# Nanobody design against an SCP domain-containing protein

The target is an SCP domain-containing protein from Cylicocyclus nassatus, possibly a single domain of it.

Target sequence: MLLLLMITVFLHTEEAATATCKLDATVVEAVTKSHNELRANVAKRNLSTAIFGDIPGSKTLFKLRYDCANEGLALATIGNKCKHSSIYMDKVGRGENFITYRLAKKPSLSKQKDLFAFAVEDWTDTVEEPLSSDVVYTDTSMEPFANMIYNKTLNFGCSFLFCNETSKVALACVYDNRPKEGEPLYWADSKNNAGCQKPGPCKKVIKGTDVNCDTTYGLCDQDPATTTTTTPQAADTTVSTDDTDE

Starting nanobody, numbered sequentially along the chain: QVQLVESGGGLVQAGGSLRLSCAASGRTFPFKLMAWFRQAPGKEREFVAAVQIRGVAIYADSVKGRFTISRDNAKNTVFLQMNSLKPEDTAVYYCAASDSARFYDDVGDFDYWGQGTQVTVSS

Modelled complex:
């Protein structure tokens, strides 16, 4: 009891200032790239398969940043048995994606990268019906997709566990925010097929920071928070993008 | 009735290349997941590679860097480009497909199978 309380207080302080990732840096880079490529494809109206229909674009979708504290939460959700538990994430307003695969051997770094890319695609494929033109979140069966592309999420982290006794690998990602049923997933722009092209639309969403457009991705980007105990700035300020291209 | 038909197998010298194809007939819309498995004499069928509908692929460690899986959804066809072939790659290669598989390397998760094509790599 007392030791757990001391550990909890200490971890809270370190998560704000000094948290480090346990996942290999090249795997972190790969899973971050997979998420941001998906968000770029959404922003540019470039998700094209028979399954999806016509998903609207956006000028105001931000790149996700990787966060080692969220990685720790992702691992804690898996535990040591490759079992899923989402109860705590739900209560703190965080999104969580979870999947298992059969795997006979502990995954190499190359396999870990492939597994996360595969997982992002499988979570994307939870969309089975076209979204409305205003992208209102009404079908919670697509929650894994919604978590990855939600415009109010800026940070995420992922983890995996190999469970030798059951020949399974479990993968999970935790997101700073959780889509709310009945609300838009992002600020849709059905006329846009390039994402952002200028900083102007991005700056109307997030204030008080240096905000730019990464035109390669068509995604908005911001400088990292520089506080000692910070939570990343929320993207909860929304502005219509159909009347400005600055 | 859905059918998967492999082609492109044959005899090749070590270090050589082959390209396998597998065409699906009996439906017009693409499969969620397509894969290649192989079975050497006296051994169990083993996973080689799988590719999802948008082209995301995963490979067995033994073939990563030498083999490339790809697909053409308009033709409902999956390919396996095999380079730098080794005698250990000798096997019957099977095409497989699924609309529901989450376990890309488990034979039991695939609903459709081809009859196989022989690949023989000589020393």
């Amino acid at each position: 009891m007392l030791l757990l309380l001391m550990i909890t207080v200490f971890l809270h302080t370190e998560e704000a200032a000094t948290a480090t990732c346990k996942l290999d840096a090249t795997v972190v880079e790969a899973v971050t790239k997979s998420h941001n490529e998906l968000r770029a494809n959404v922003a540019k109206r470039n998700l094209s398969t028979a399954i999806f229909g016509d998903i609207p674009g956006s000028k105001t979708l931000f790149k996700l940043r990787y966060d080692c504290a969220n990685e720790g939460l992702a691992l804690a959700t898996i535990g040591n048995k490759c079992k899923h538990s989402s109860i705590y994430m739900d209560k703190v307003g965080r999104g969580e994606n979870f999947i298992t695969y059969r795997l006979a051997k502990k995954p190499s770094l190359s396999k870990q990268k492939d597994l996360f890319a595969f997982a992002v695609e499988d979570w994307t494929d939870t969309v089975e019906e076209p979204l409305s033109s205003d992208v209102v979140y009404t079908d919670t069966s697509m929650e894994p997709f919604a978590n990855m592309i939600y415009n109010k999420t800026l940070n995420f982290g992922c983890s995996f566990l190999f469970c030798n006794e059951t020949s399974k690998v479990a993968l999970a990602c935790v997101y700073d925010n959780r889509p709310k049923e009945g609300e838009p997933l992002y600020w849709a722009d059905s006329k846009n097929n390039a994402g952002c092209q200028k900083p102007g639309p991005c700056k109307k969403v997030i204030k008080g920071t240096d905000v730019n457009c990464d035109t390669t991705y068509g995604l908005c980007d911001q400088d990292p928070a520089t506080t000692t105990t910070t939570t990343p700035q929320a993207a909860d300020t929304t502005v219509s993008t159909d009347d400005t291209d600055e | 009735q859905v059918q998967l038909v492999e082609s492109g197998g044959g005899l090749v010298q070590a270090g050589g290349s082959l390209r396998l194809s597998c065409a699906a007939s009996g439906r017009t819309f693409p499969f969620k997941l397509m894969a290649w498995f192989r079975q050497a004499p006296g051994k169990e069928r083993e996973f080689v590679a799988a590719v999802q509908i948008r082209g995301v692929a995963i490979y067995a460690d033994s073939v990563k860097g030498r083999f490339t899986i790809s697909r053409d959804n308009a033709k409902n066809t999956v390919f396996l480009q095999m380079n730098s072939l080794k005698p250990e790659d000798t096997a019957v290669y099977y095409c497989a497909a699924s609309d529901s598989a989450r376990f890309y390397d488990d034979v039991g998760d695939f609903d459709y199978w081809g009859q196989g094509t022989q690949v023989t790599v000589s020393s």

Every structure here, and every gain, loss or tie, is a computational estimate rather than a measurement.

## D109->Q

D109->Q, in the binder's CDR3, ranks about level with the starting design. The aspartate forms a salt bridge with target R102, whereas the neutral glutamine finds no lasting partner. Elsewhere, binder R54 loses touch with target T49. The salt bridge seems to contribute little, as is common for charge pairs that compete with water. The starting design remains the best design so far.

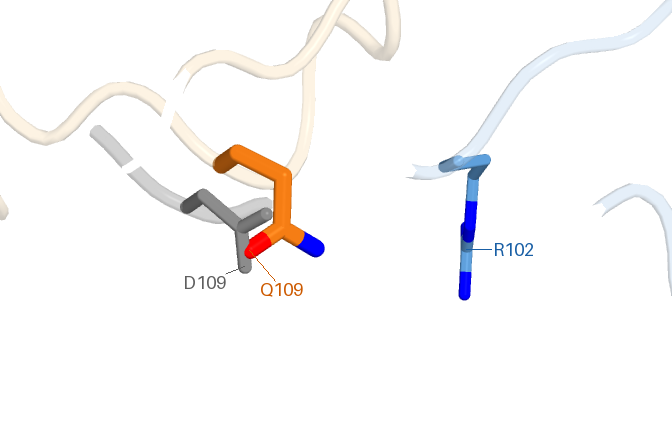
D109->Q beside target R102, with the old side chain in gray, the new one in orange and the target's residues in blue. Here and below, any dashes link polar atoms that lie close in one sampled model; the text counts only contacts that most of the models share.

## R54->Y

The CDR2 mutant R54->Y scores far below the starting design and is dropped. Arginine here lies against target T49 and E121 and forms salt bridges with the helix residues E121 and D125. With tyrosine, the nanobody cannot be placed reliably on the target, so there are no new contacts to interpret. This acidic patch probably suits a long, flexible, positive side chain much better than a neutral ring.

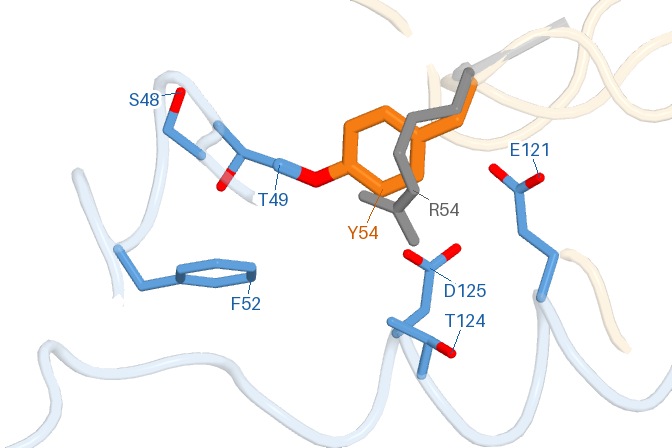
R54->Y with target S48, T49, F52, E121, T124 and D125.

## V56->H

V56->H, also in CDR2, ranks worse than the starting design. Valine nestles against target A117, F118 and E121, and histidine keeps only E121. Binder R54 also moves off target T49. New salt bridges appear, from binder K32 to target E128 and from binder D61 to target K105 and K111, but they do not make up the difference. The ring may be too large to sit where valine does, and the mutation is not kept.

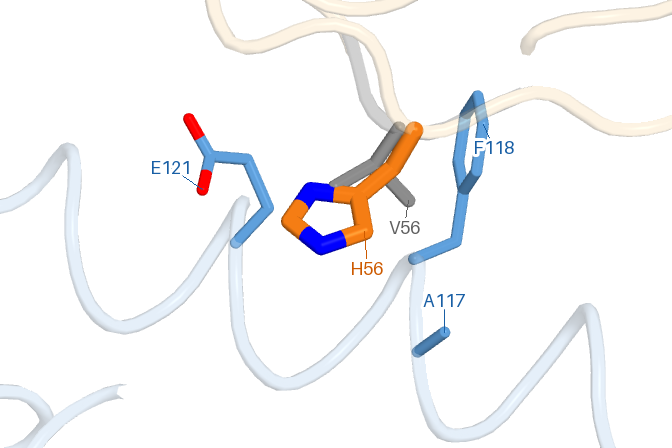
V56->H with target A117, F118 and E121.

## I58->E

With I58->E in CDR2, the design falls far below the start. Isoleucine covers a stretch of target helix made up of K111, D114, L115 and F118, while the mutant has no dependable modelled placement. Glutamate could in principle pair with K111, but it would also bring a negative charge close to D114 and onto the hydrophobic L115 and F118. That mismatch is the likely cost, and isoleucine stays.

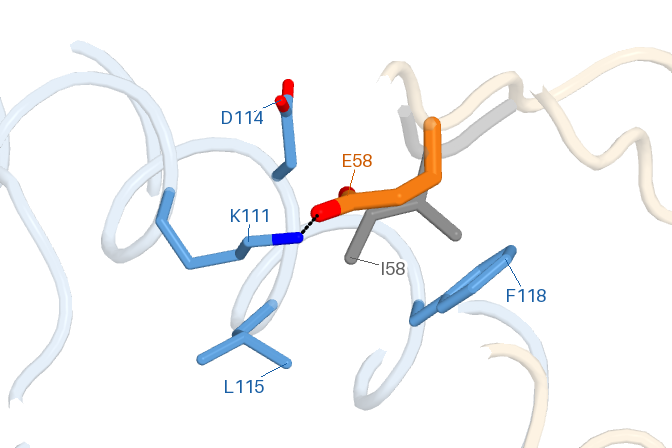
I58->E with target K111, D114, L115 and F118.

## L33->E

L33->E, in CDR1, ranks far worse than the starting design and is discarded. The leucine rests on target F118, and with glutamate the predicted arrangement of the complex becomes uncertain. Binder Q52, V56, I58 and Y104 also gather around F118 in the starting design. A carboxylate in this cluster would probably have to shed water without gaining a compensating partner.

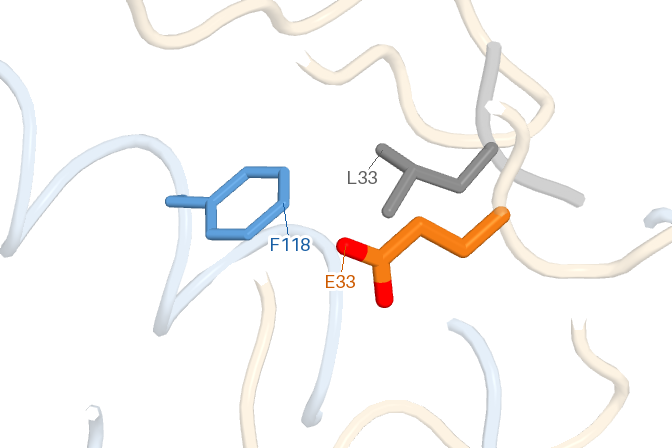
L33->E beside target F118.

## D109->E

D109->E in CDR3 leaves the ranking essentially unchanged. Glutamate preserves the negative charge and adds a methylene group, yet it does not hold the aspartate's salt bridge to target R102 or any other steady contact. Both glutamine and glutamate thus give up that bridge at no evident cost, which suggests that it is dispensable. Aspartate is retained.

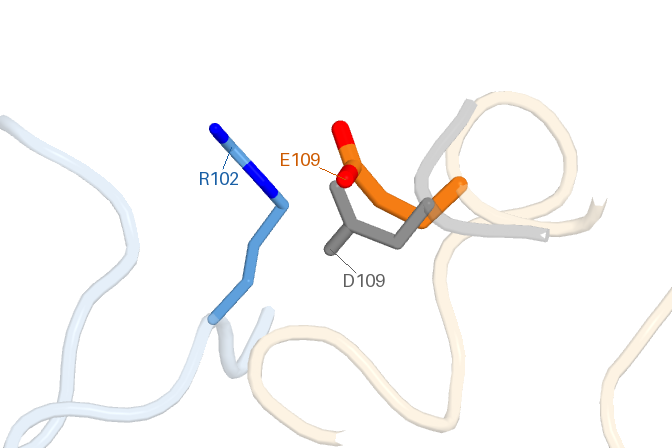
D109->E beside target R102.

## Y59->F

The CDR2 mutation Y59->F scores about the same as the starting design. Binder residue 59 hydrogen-bonds to target K111 through its backbone, and phenylalanine does so just as tyrosine does. The hydroxyl has no part in that bond, which likely explains why its removal matters so little. The starting design is still the best design so far.

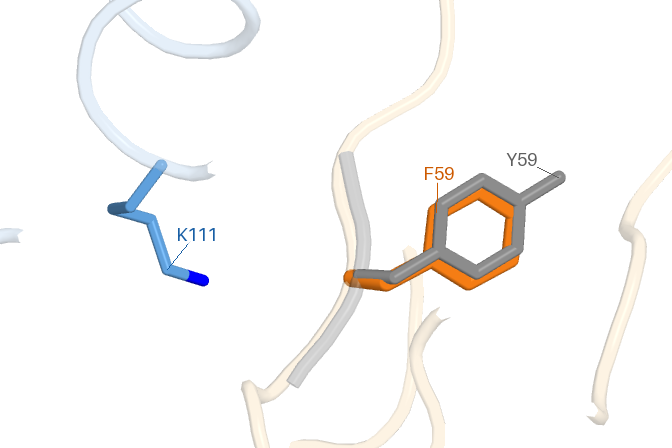
Y59->F beside target K111.

## V56->Y

V56->Y puts the design far below the start. Of valine's partners on the target, A117, F118 and E121, tyrosine reaches only A117. The disturbance spreads through CDR2, as binder I58 loses target K111 and L115 and binder R54 loses T49. In exchange, R54 gains a hydrogen bond to the backbone of target E121, and binder F103 meets target L115. Taken with histidine, this suggests that a ring at position 56 crowds the loop away from the helix. Valine is kept.

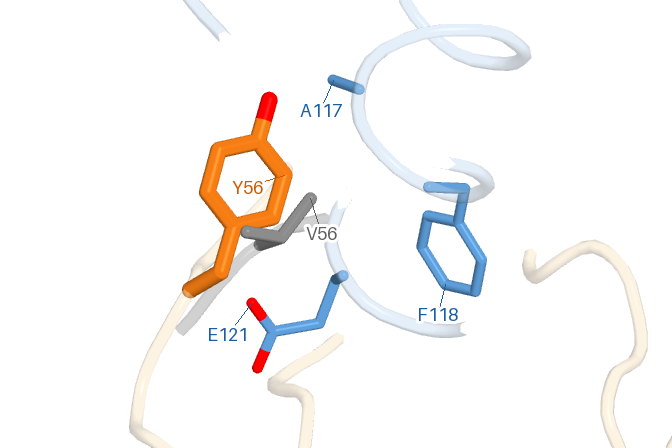
V56->Y with target A117, F118 and E121.

## L33->F

L33->F in CDR1 ranks worse than the starting design and is set aside. Phenylalanine touches target F118 just as leucine does, so the contacts do not explain the drop. The penalty is milder than with glutamate, which would fit a position that needs a nonpolar side chain but accommodates leucine's shape better than a rigid ring.

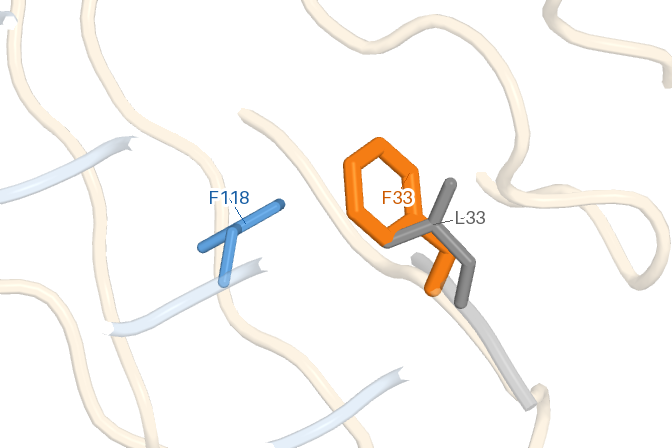
L33->F beside target F118.

## A101->T

A101->T, in the binder's CDR3, scores above the starting design. Alanine makes no steady contact with the target, whereas threonine forms a hydrogen bond with target D122, a helix residue already engaged by binder Q52. The neighboring binder R102 also settles against the target's strand residues I99 and Y101. A short hydroxyl side chain is a natural donor for a carboxylate, and this bond may help hold CDR3 against the strand. The mutant becomes the best design so far, and T101 is carried forward.

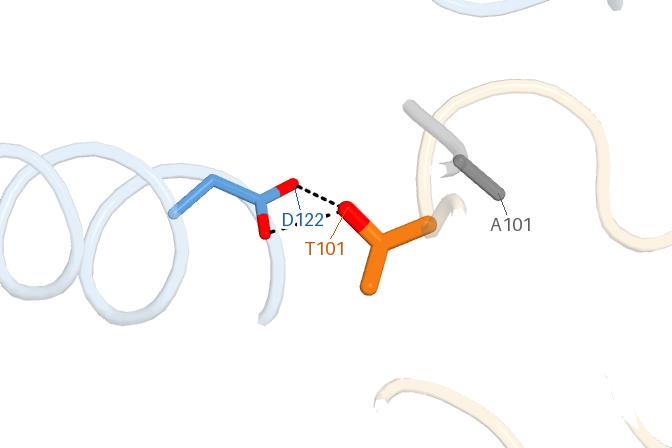
A101->T beside target D122.

## I58->V

Adding I58->V in CDR2 gives a mutant that ranks worse than the best design so far. Valine still meets target K111, D114 and F118 but no longer reaches L115. It is only a methylene group smaller than isoleucine, so nonpolar character alone appears insufficient. Together with the glutamate result, this points to a need for a hydrophobic side chain long enough to span the patch. I58 stays.

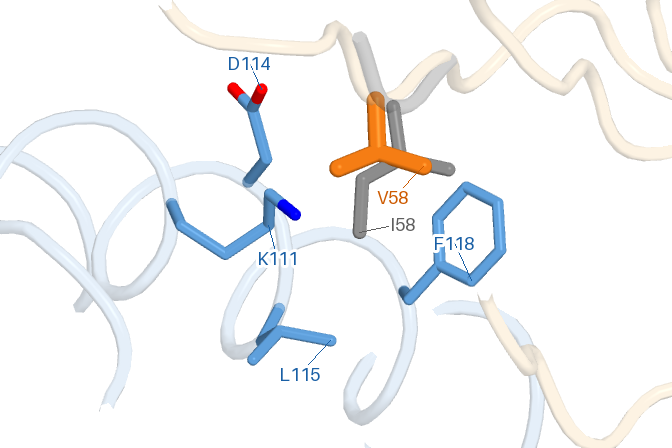
I58->V with target K111, D114, L115 and F118.

## A57->I

The CDR2 mutant A57->I scores far below the best design so far and is not pursued. Alanine and isoleucine alike only graze target D114 and F118, so the added bulk brings no useful contact of its own. Binder Y104 gains contact with target F118, but binder Y59 loses a backbone hydrogen bond to target D114, binder D61 loses a hydrogen bond to target S108, and binder R102 leaves target I99. These scattered losses suggest that the larger side chain shifts CDR2 or the way the whole nanobody sits.

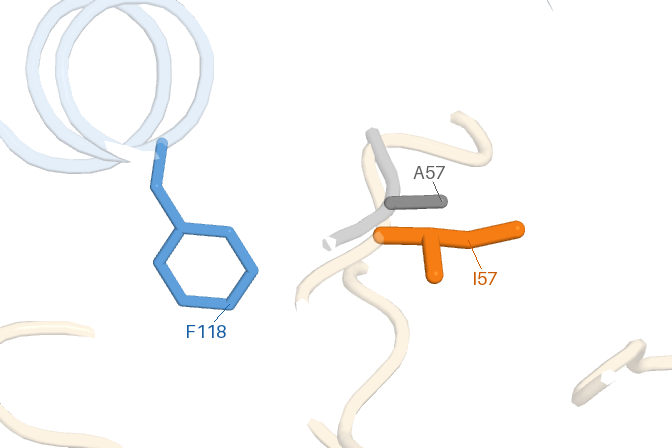
A57->I beside target F118.

## V56->T

V56->T in CDR2 ranks better than the best design so far. Threonine has nearly the shape of valine and keeps its contacts with target A117, F118 and E121, while adding hydrogen bonds to E121 from both its side chain and its backbone. The backbones of binder I53 and R54 now bond to E121 as well. R54 gives up its salt bridge to that glutamate, and binder R102 loses contact with target Y101.

Unlike histidine and tyrosine, threonine seems to supply a donor without spoiling the fit, letting the loop close around the carboxylate. T56 joins T101 in the new best design so far.

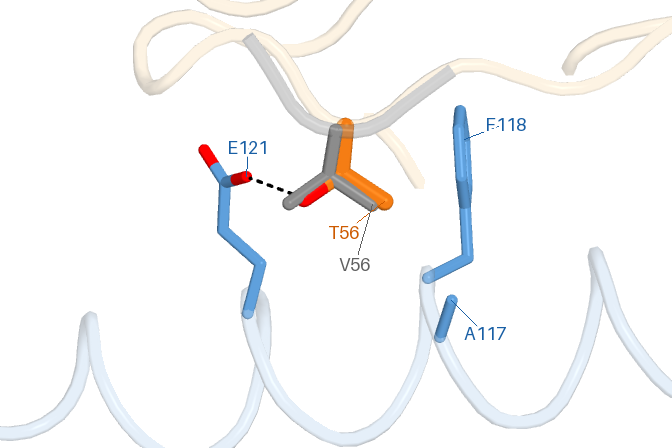
V56->T with target A117, F118 and E121.

## L33->N

With L33->N in CDR1, the design ranks far worse than the best design so far. Asparagine is close to leucine in size but polar, and it keeps no stable contact with target F118 or any other target residue. Binder Y104 picks up contact with F118 without rescuing the mutant. Since both polar replacements fare worse than phenylalanine, hydrophobicity appears to be the first requirement here and shape the second. Leucine is retained.

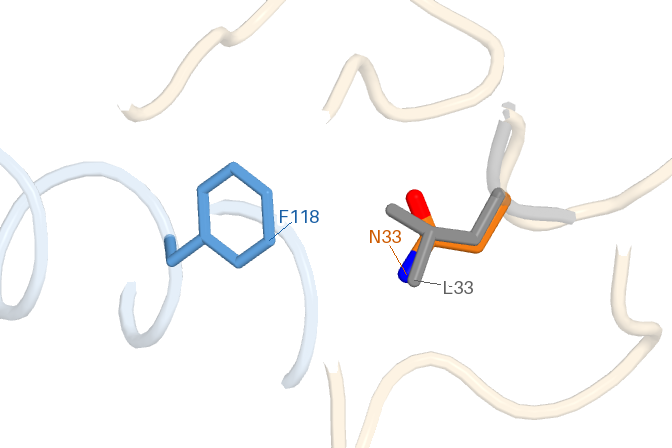
L33->N beside target F118.

## I53->L

I53->L, in CDR2, roughly ties with the best design so far. Either residue forms a backbone hydrogen bond to target E121. As at position 59, the contact belongs to the main chain, which is probably why a conservative side-chain swap makes little difference. The design keeps I53.

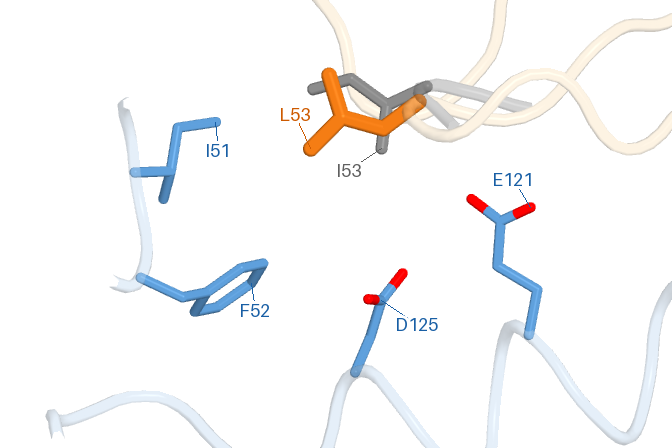
I53->L with target I51, F52, E121 and D125.

## Y104->F

Y104->F, in the binder's CDR3, scores above the best design so far and is kept. In that design the tyrosine lies against target Y101 and L115. Phenylalanine holds both and also contacts target L103 and F118, bridging the strand and the helix. Binder R102 regains target Y101, while binder D106 loses its salt bridge to target R102. Removing the hydroxyl probably lets the ring sit more snugly in these largely nonpolar surroundings. Contact with F118 is unlikely to be the whole reason, since tyrosine also makes it in lower-ranked designs.

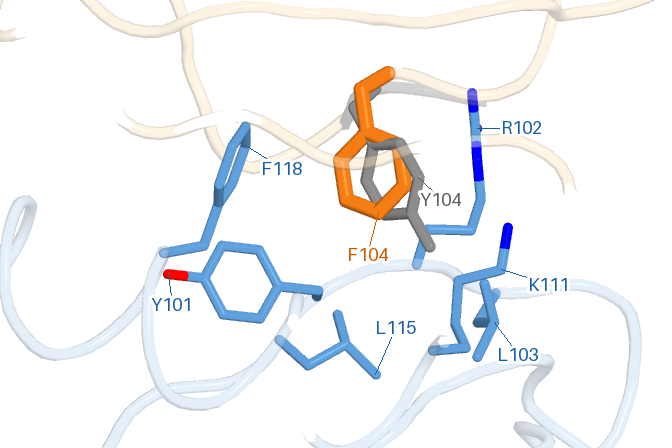
Y104->F with target Y101, R102, L103, K111, L115 and F118.

## The final design

The best design overall is V56->T/A101->T/Y104->F. It ranks far better than the start, and its interface is predicted with confidence.

Final sequence: QVQLVESGGGLVQAGGSLRLSCAASGRTFPFKLMAWFRQAPGKEREFVAAVQIRGTAIYADSVKGRFTISRDNAKNTVFLQMNSLKPEDTAVYYCAASDSTRFFDDVGDFDYWGQGTQVTVSS

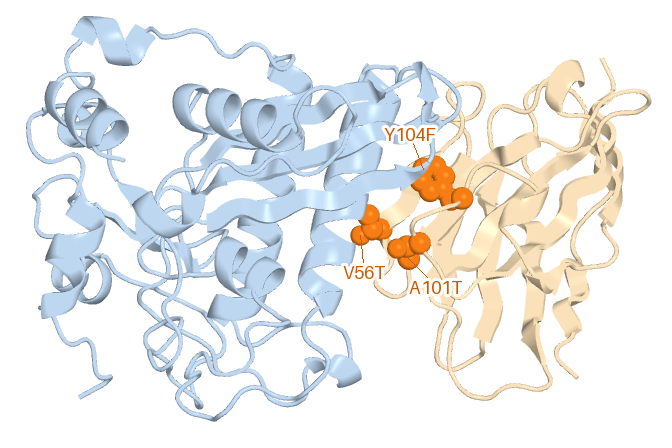
The whole final complex, with the target in pale blue, the binder in pale orange and the side chains changed by V56->T/A101->T/Y104->F as orange spheres.

## What this target wants from a binder

The predictions favor close hydrophobic cover over target F118 and L115. That means leucine at binder position 33, the full reach of isoleucine at 58, and phenylalanine at 104, which extends the cover to target Y101 and L103.

Along the same helix, they favor hydrogen-bond donors for the acidic residues. Binder T56 and the CDR2 backbone engage target E121, while binder T101 and the untested Q52 engage D122. Arginine is preferred to tyrosine at binder 54, where it pairs with target D125.

Binder positions 53 and 59 bond through their backbones and tolerate the conservative swaps tried. The salt bridges from binder D106 and D109 to target R102 appear expendable. The predictions argue against polar or charged residues at 33, a negative charge or a shorter side chain at 58, rings at 33, 54 or 56, and added bulk at 57. The changes they reward are small ones that preserve the fit, adding a hydroxyl beside a target carboxylate or removing one from a nonpolar patch.